# Nanobody mutations against Ruegeria TM1040_0449

The target is UPF0102 protein TM1040_0449 from Ruegeria sp.: MTQDARARGQNAHFAGAAAEEIAIRAYLARGLTLVKSRWRGPHGEIDLILRDGETVIFAEVKSSTTRDKAAARIKPAQMQRVFNSAGAFLEGEPLGQLTPARLDVVLVWGAGEVEIIENAYGHG

The starting nanobody, numbered sequentially along its chain: QLQLVESGGGLVQAGGSMRLSCAASRNISNDIMGWHRQAPGKQRELVARIEGGTIDSADSVKGRFTISRDNTKNTVYLQMNSLKVEDTAVYYCAARKHKSFFSYWGQGTQVTVSS

Predicted complex (target, then binder):
Amino acid sequence: MTQDARARGQNAHFAGAAAEEIAIRAYLARGLTLVKSRWRGPHGEIDLILRDGETVIFAEVKSSTTRDKAAARIKPAQMQRVFNSAGAFLEGEPLGQLTPARLDVVLVWGAGEVEIIENAYGHG
Amino acid sequence: QLQLVESGGGLVQAGGSMRLSCAASRNISNDIMGWHRQAPGKQRELVARIEGGTIDSADSVKGRFTISRDNTKNTVYLQMNSLKVEDTAVYYCAARKHKSFFSYWGQGTQVTVSS
Repeated sequence: MTQDARARGQNAHFAGAAAEEIAIRAYLARGLTLVKSRWRGPHGEIDLILRDGETVIFAEVKSSTTRDKAAARIKPAQMQRVFNSAGAFLEGEPLGQLTPARLDVVLVWGAGEVEIIENAYGHG
Repeated sequence: QLQLVESGGGLVQAGGSMRLSCAASRNISNDIMGWHRQAPGKQRELVARIEGGTIDSADSVKGRFTISRDNTKNTVYLQMNSLKVEDTAVYYCAARKHKSFFSYWGQGTQVTVSS
């Protein structure tokens, strides 16, 4: 066994499905309902789709060992693809493209710390 | 900020016509504009939308309702012809910038179609 393997283990954090589950629980605790997870849209996959009344929330989960490292994983090109796929999702909603919506980023780090950054992406 | 004010609603006889107006507080030439309605006990639904030169209407009003936009007056219209009792609803104007999720909604105007 090498010291490198143990050092990498000491910097572990929740990732993938576990990070997404932490994010889901955070939204449920705020009274939102989950509509879909890992939805395959025409411009890319969206991690979470939730609803608060008529408002649809699209969420991307970013995880790492620290909050700042998780935040550094926010990439404009990926957020643009999520935005485009979200537009396709909204076409099926009763209010269509005028459905109130937002795109959040959820930061997950450490032993399950979570922060929701509401309205984290949009173009003017 | 964007404010939207609907006008032109009221009471009309079945078979009649009515035009709704939606005044916007800023230029809307690059926005997606929509008319929506909510009938008593029903969910709010899209009636018609306009984005650039493209328009689309719900099947239930196709051929009867026409959305249009006058960008020089920052105003969107809904021309409603051959009105039916089932068109009775509160009609809402909505706007969204092309590349934004944020949408703005008016207060609504009541349209009542009597038989």

All structures and binding effects here are computed predictions, not measurements.

## G34D, A95K, S100G and F101K

In the binder's CDR3, Phe101 lies on a largely hydrophobic target patch including Phe58, Phe83 and Leu90, while Gly34, Ala95 and Ser100 only graze the target. Does this variant still hold on as well as before?

Result: No, it is predicted to hold on less well, with no reliable pose. Charges beside nonpolar surfaces may be costly, but no mutation is isolated. The start remains the template, the design each variant builds on.

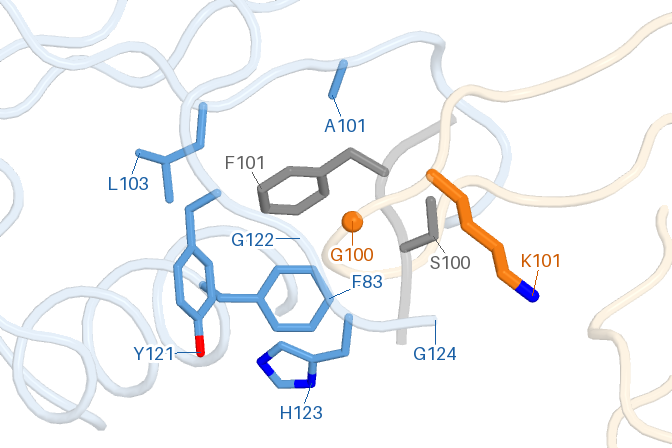
F101K and S100G overlaid on the template's pose near target Phe83 and His123, with old side chains gray, new ones orange and target residues blue. In every panel, a dashed line is a polar contact in that particular model; some don't hold up in repeat predictions, and the text doesn't count them.

## R49S and F101L

Binder Arg49, in CDR2, brushes target Gln97, and binder Phe101 covers the hydrophobic patch. Could these smaller side chains weaken the interaction?

Result: Unlikely; they are predicted to strengthen it greatly, and both enter the template. Ser49 makes no lasting contact. Leu101 keeps part of the patch and adds a backbone hydrogen bond with target Gly122. Leucine may let the loop settle better, though either mutation could be responsible.

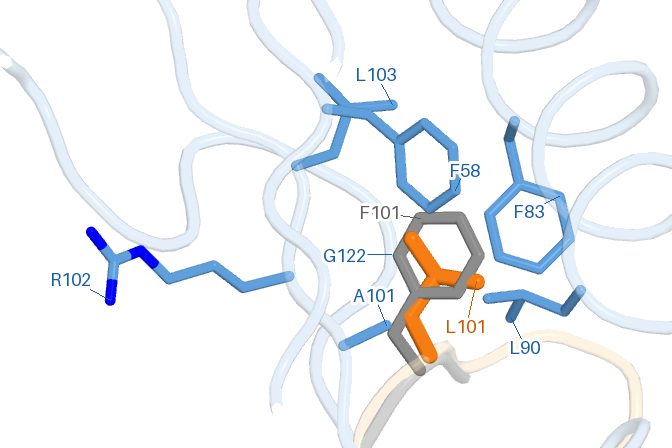
F101L among target Phe58, Phe83 and Gly122.

## R96I and S100Y

In CDR3, Arg96 and Ser100 hydrogen-bond to the target backbone at Gln97 and Gly122, respectively. Is this variant a better binder, a worse one, or equivalent?

Result: A far worse binder in the prediction, with no dependable pose. Isoleucine's side chain cannot hydrogen-bond, and tyrosine may be too large to replace serine.

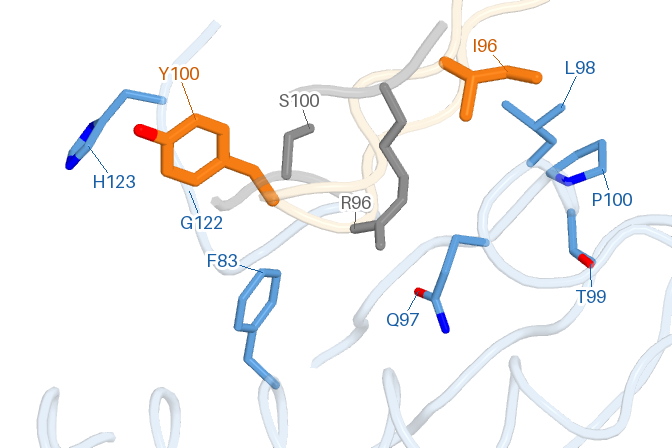
R96I and S100Y near target Gln97, Leu98 and Gly122.

## K99D

Lys99 in CDR3 only skims target Phe83 and Gly122. Would reversing its charge improve, impair or maintain binding?

Result: It likely improves predicted binding, and K99D joins the template. Asp99 also makes only light contacts, now including target Gly124, while binder Arg96 gains packing against target Leu98. The benefit may be indirect, since the aspartate's own contacts do not explain it.

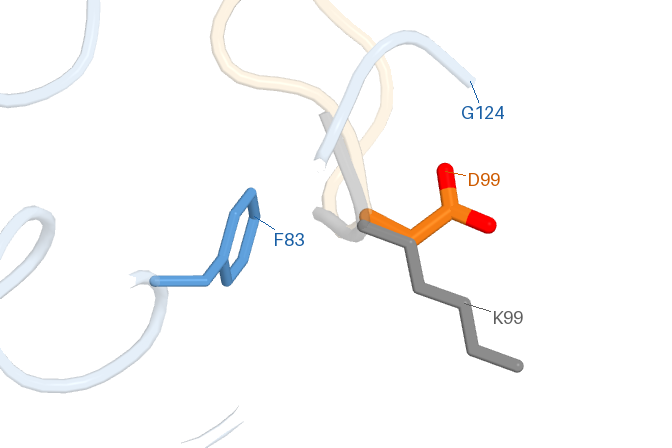
K99D beside target Phe83 and Gly124.

## A94Y, A95F, H98L and D99W

At the base of CDR3, Ala94 rests on target Leu98 and Ala95 grazes it. Binder His98 and Asp99 brush target Phe83. Is binding enhanced by these hydrophobic replacements?

Result: No, predicted binding is sharply diminished, and the pose is uncertain. Three added aromatic side chains may crowd the loop.

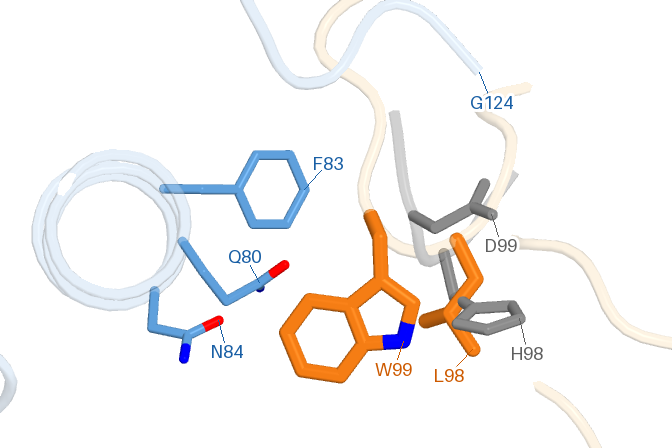
D99W and H98L overlaid on the template's pose near target Gln80, Phe83 and Asn84.

## R96Y

Binder Arg96 bonds to the backbone of target Gln97 and lies against neighboring Leu98. Does the R96Y variant hold on as well?

Result: No, its modelled hold is far weaker, and no convincing pose emerges. A rigid ring probably cannot reproduce arginine's flexible reach and hydrogen-bonding tip.

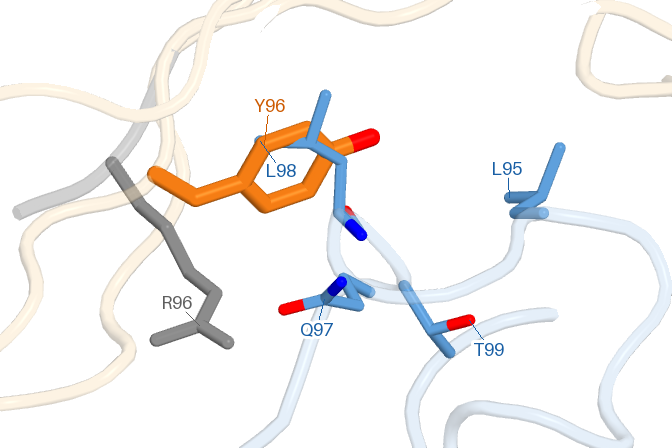
R96Y overlaid on the template's pose near target Gln97 and Leu98.

## S103F

Ser103 in CDR3 hydrogen-bonds to the backbone of target Leu98. Could phenylalanine here weaken the interaction?

Result: Yes, it is predicted to weaken it greatly. The ring contacts target Leu98, Thr99 and Pro100, but serine's bond disappears. Framework His36 switches its backbone partner from target Leu95 to Leu98, and binder Leu46 loses its bond with target Pro94. The bulk seems to displace the framework.

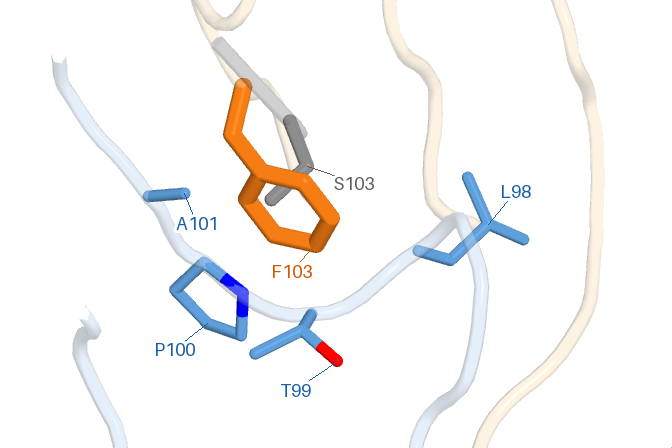
S103F beside target Leu98, Thr99 and Pro100.

## A95I, H98L, S100T and L101F

Binder Ala95 and His98 make only glancing contacts. Its Ser100 and Leu101 both hydrogen-bond to target Gly122. Is this variant better, worse or equivalent?

Result: A much worse binder, as computed. Phe101 covers more of the patch and the binder's new Leu98 meets target Phe83, yet both Gly122 bonds vanish, as does the salt bridge from binder Arg44 to target Glu54. Extra hydrophobic contact apparently fails to compensate.

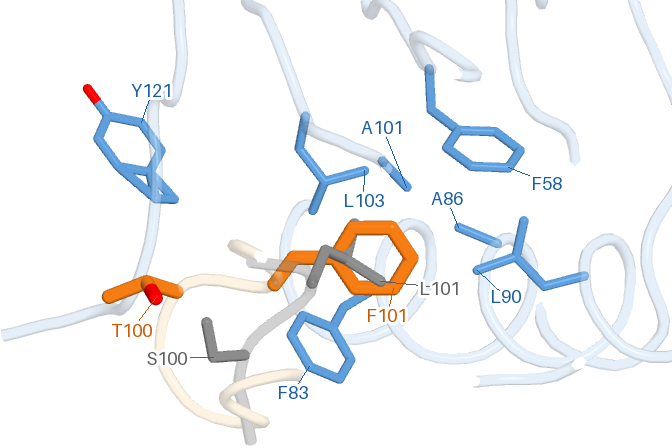
L101F and S100T near target Phe58, Phe83 and Tyr121.

## A94I

Binder Ala94 sets its methyl group against target Leu98. Would a larger isoleucine improve, impair or maintain binding?

Result: It likely impairs binding, by a wide predicted margin. Ile94 still meets that leucine, but binder His36 and Leu46 lose their bonds to the target backbone, and Arg96 loses its packing. The larger side chain probably props the surfaces apart.

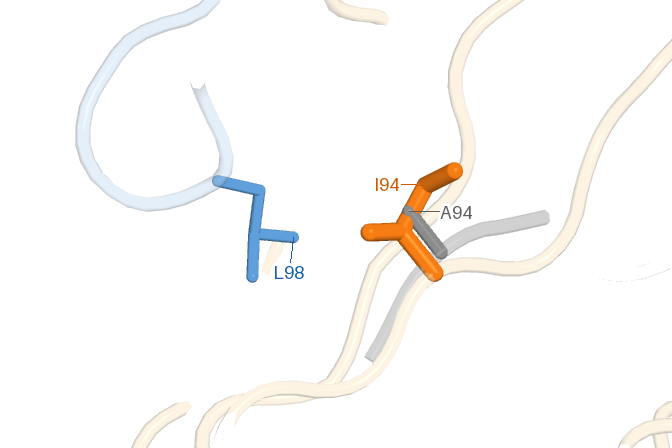
A94I against target Leu98.

## S49R, D56R, H98K and F102T

In CDR2, Ser49 and Asp56 have no stable target partner. In CDR3, His98 and Phe102 touch the target only lightly. Is binding enhanced by this variant?

Result: Yes, predicted binding is enhanced, and all four mutations enter the template. Arg49 and Arg56 both form salt bridges with Glu91 on a target helix, and Arg49 leans on target Gln97. Lys98 and Thr102 stay peripheral, and both bonds to target Gly122 are lost. Charge pairing plausibly outweighs that loss, though no mutation is tested alone.

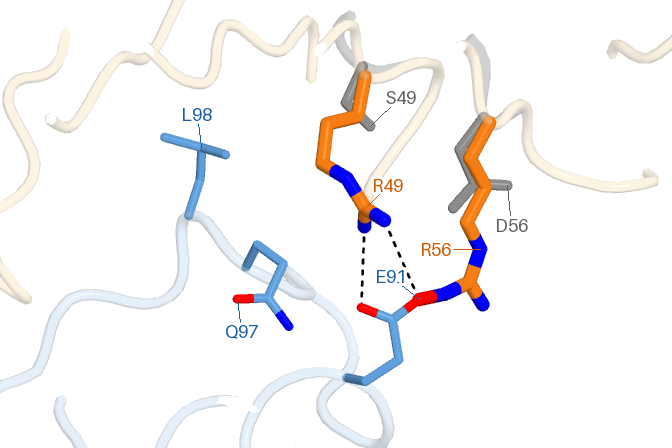
S49R and D56R near target Glu91 and Gln97.

## R96G

Binder Arg96 now bonds to both backbone and side chain of target Gln97, and still lies on target Leu98. Does the R96G variant hold on as well?

Result: No, it is expected to hold on far less well, and cannot be placed reliably. Glycine has no side chain for these contacts and may also loosen CDR3.

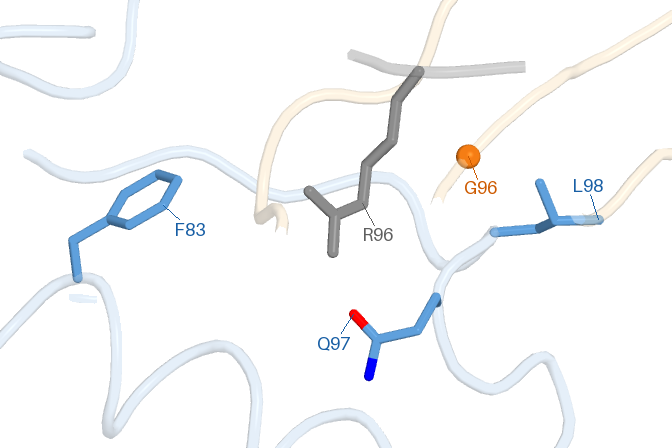
R96G near target Gln97 and Leu98.

## R56K, S100H, T102L and S103F

Binder Arg56 pairs with target Glu91, and Ser103 bonds to target Leu98. Ser100 and Thr102 sit at the binder's contact edge. Could these mutations weaken the interaction?

Result: Yes, severely, according to the prediction. Lys56 keeps the salt bridge, His100 lies against the target's tail, and Phe103 spreads over target Leu98 to Ala101. However, binder His36 loses its hydrogen bond, and Ala94 and Arg96 lose their packing. S103F, harmful alone, is the likeliest cause.

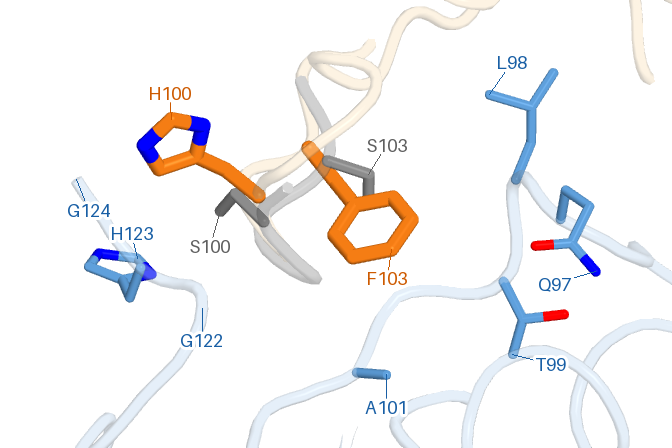
S103F and S100H near target Leu98, Thr99 and His123.

## D99L and L101V

Binder Asp99 grazes target Phe83 and the tail, while binder Leu101 occupies the hydrophobic patch. Is this variant better, worse or equivalent?

Result: A far worse predicted binder, lacking a trustworthy pose. Valine may be too short for the patch, or losing aspartate may unsettle the loop.

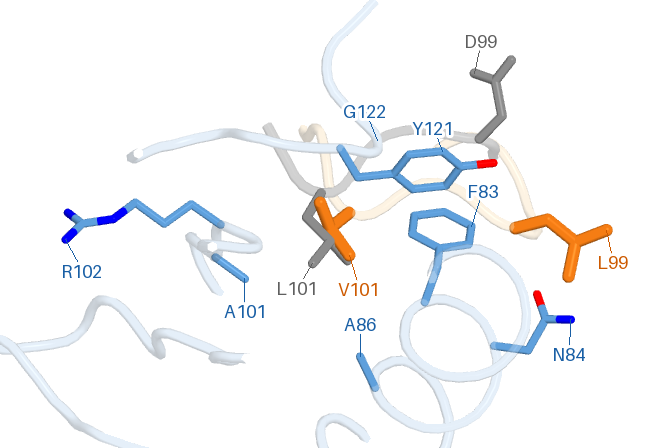
L101V and D99L near target Phe83, Ala101 and Arg102.

## R49K and D99S

Binder Arg49 pairs with target Glu91 and rests on target Gln97, whereas Asp99 makes only faint contacts. Would these mutations improve, impair or maintain binding?

Result: They likely impair modelled binding. Lys49 hydrogen-bonds to target Gln97 and the bonds to target Gly122 return, but both Glu91 salt bridges disappear. Positive charge alone may not replace arginine's broad tip, although D99S could contribute.

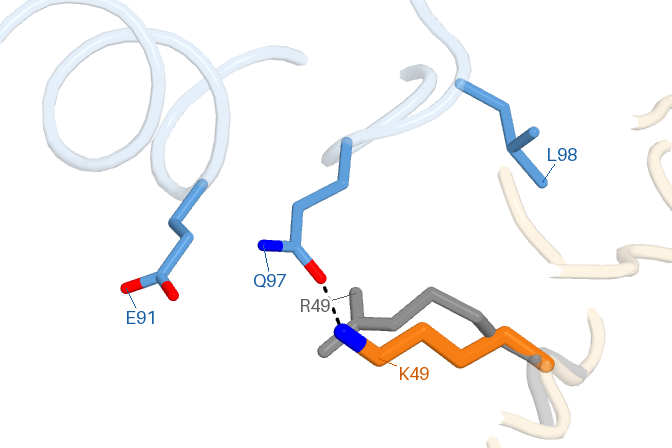
R49K near target Glu91 and Gln97.

## R96S

Binder Arg96 engages target Gln97 and Leu98. Is binding enhanced by a small, polar serine in its place?

Result: No, computed binding is greatly diminished, with no credible pose. Serine can hydrogen-bond but probably cannot reach far enough.

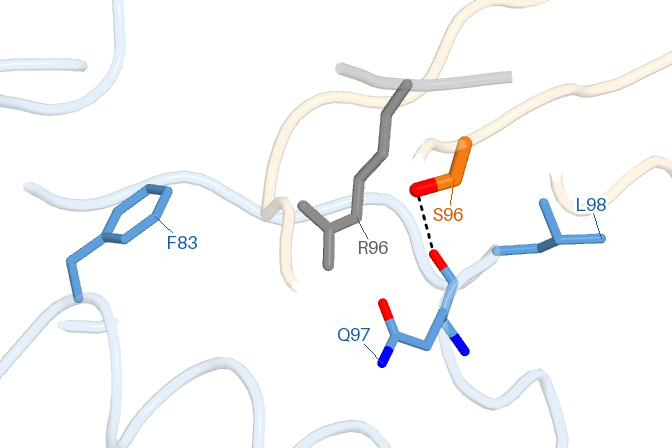
R96S near target Phe83, Gln97 and Leu98.

## I32V, R49L, K97S and S103G

Ile32 in CDR1 and Ser103 in CDR3 contact target Leu98. Binder Arg49 pairs with target Glu91, and Lys97 skims the target's tail. Does this variant hold on as well?

Result: No, its predicted hold is much weaker. Val32 and Leu49 contact target Leu98, but Ser97 and Gly103 find no steady partner, and both Glu91 salt bridges go. Lost polar contacts probably explain much of the decline.

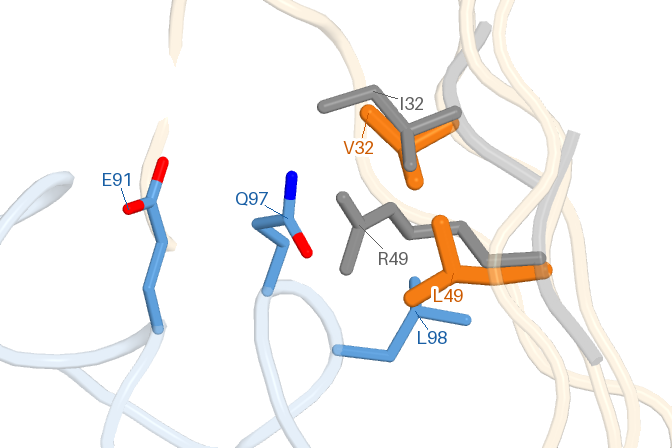
R49L and I32V near target Glu91, Gln97 and Leu98.

## What the target asks of a binder

The best design carries D56R, H98K, K99D, F101L and F102T, with Arg49 restored, and is predicted to bind far better than the start: QLQLVESGGGLVQAGGSMRLSCAASRNISNDIMGWHRQAPGKQRELVARIEGGTIRSADSVKGRFTISRDNTKNTVYLQMNSLKVEDTAVYYCAARKKDSLTSYWGQGTQVTVSS

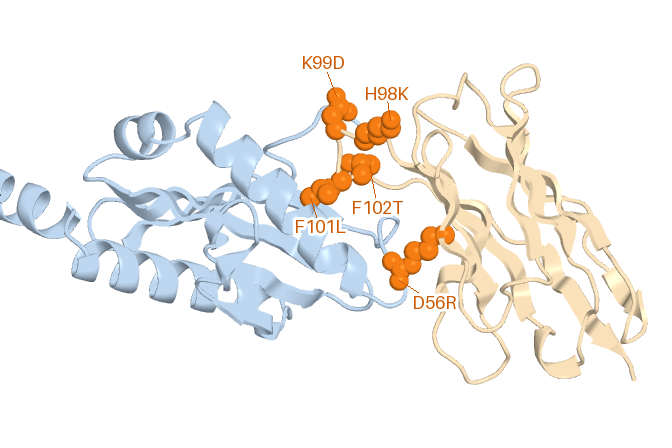
The final complex, with the target pale blue, the binder pale orange and side chains differing from the start as orange spheres.

The predictions favor a binder that closely surrounds the target loop from Pro94 to Leu98. Binder Ile32, His36, Ala94 and Trp105 pack around target Leu98, while His36, Leu46, Arg96 and Ser103 hydrogen-bond to the loop's backbone. Arginine is preferred at 96 over every replacement tried, with small alanine at 94 and small, polar serine at 103.

Beyond that loop, they favor leucine at binder position 101 for the hydrophobic patch, arginines at 49 and 56 facing target Glu91, and aspartate over lysine at 99. They argue against replacing Arg96, adding bulk at 94 or 103, or gaining hydrophobic contact at the cost of the framework's hydrogen bonds.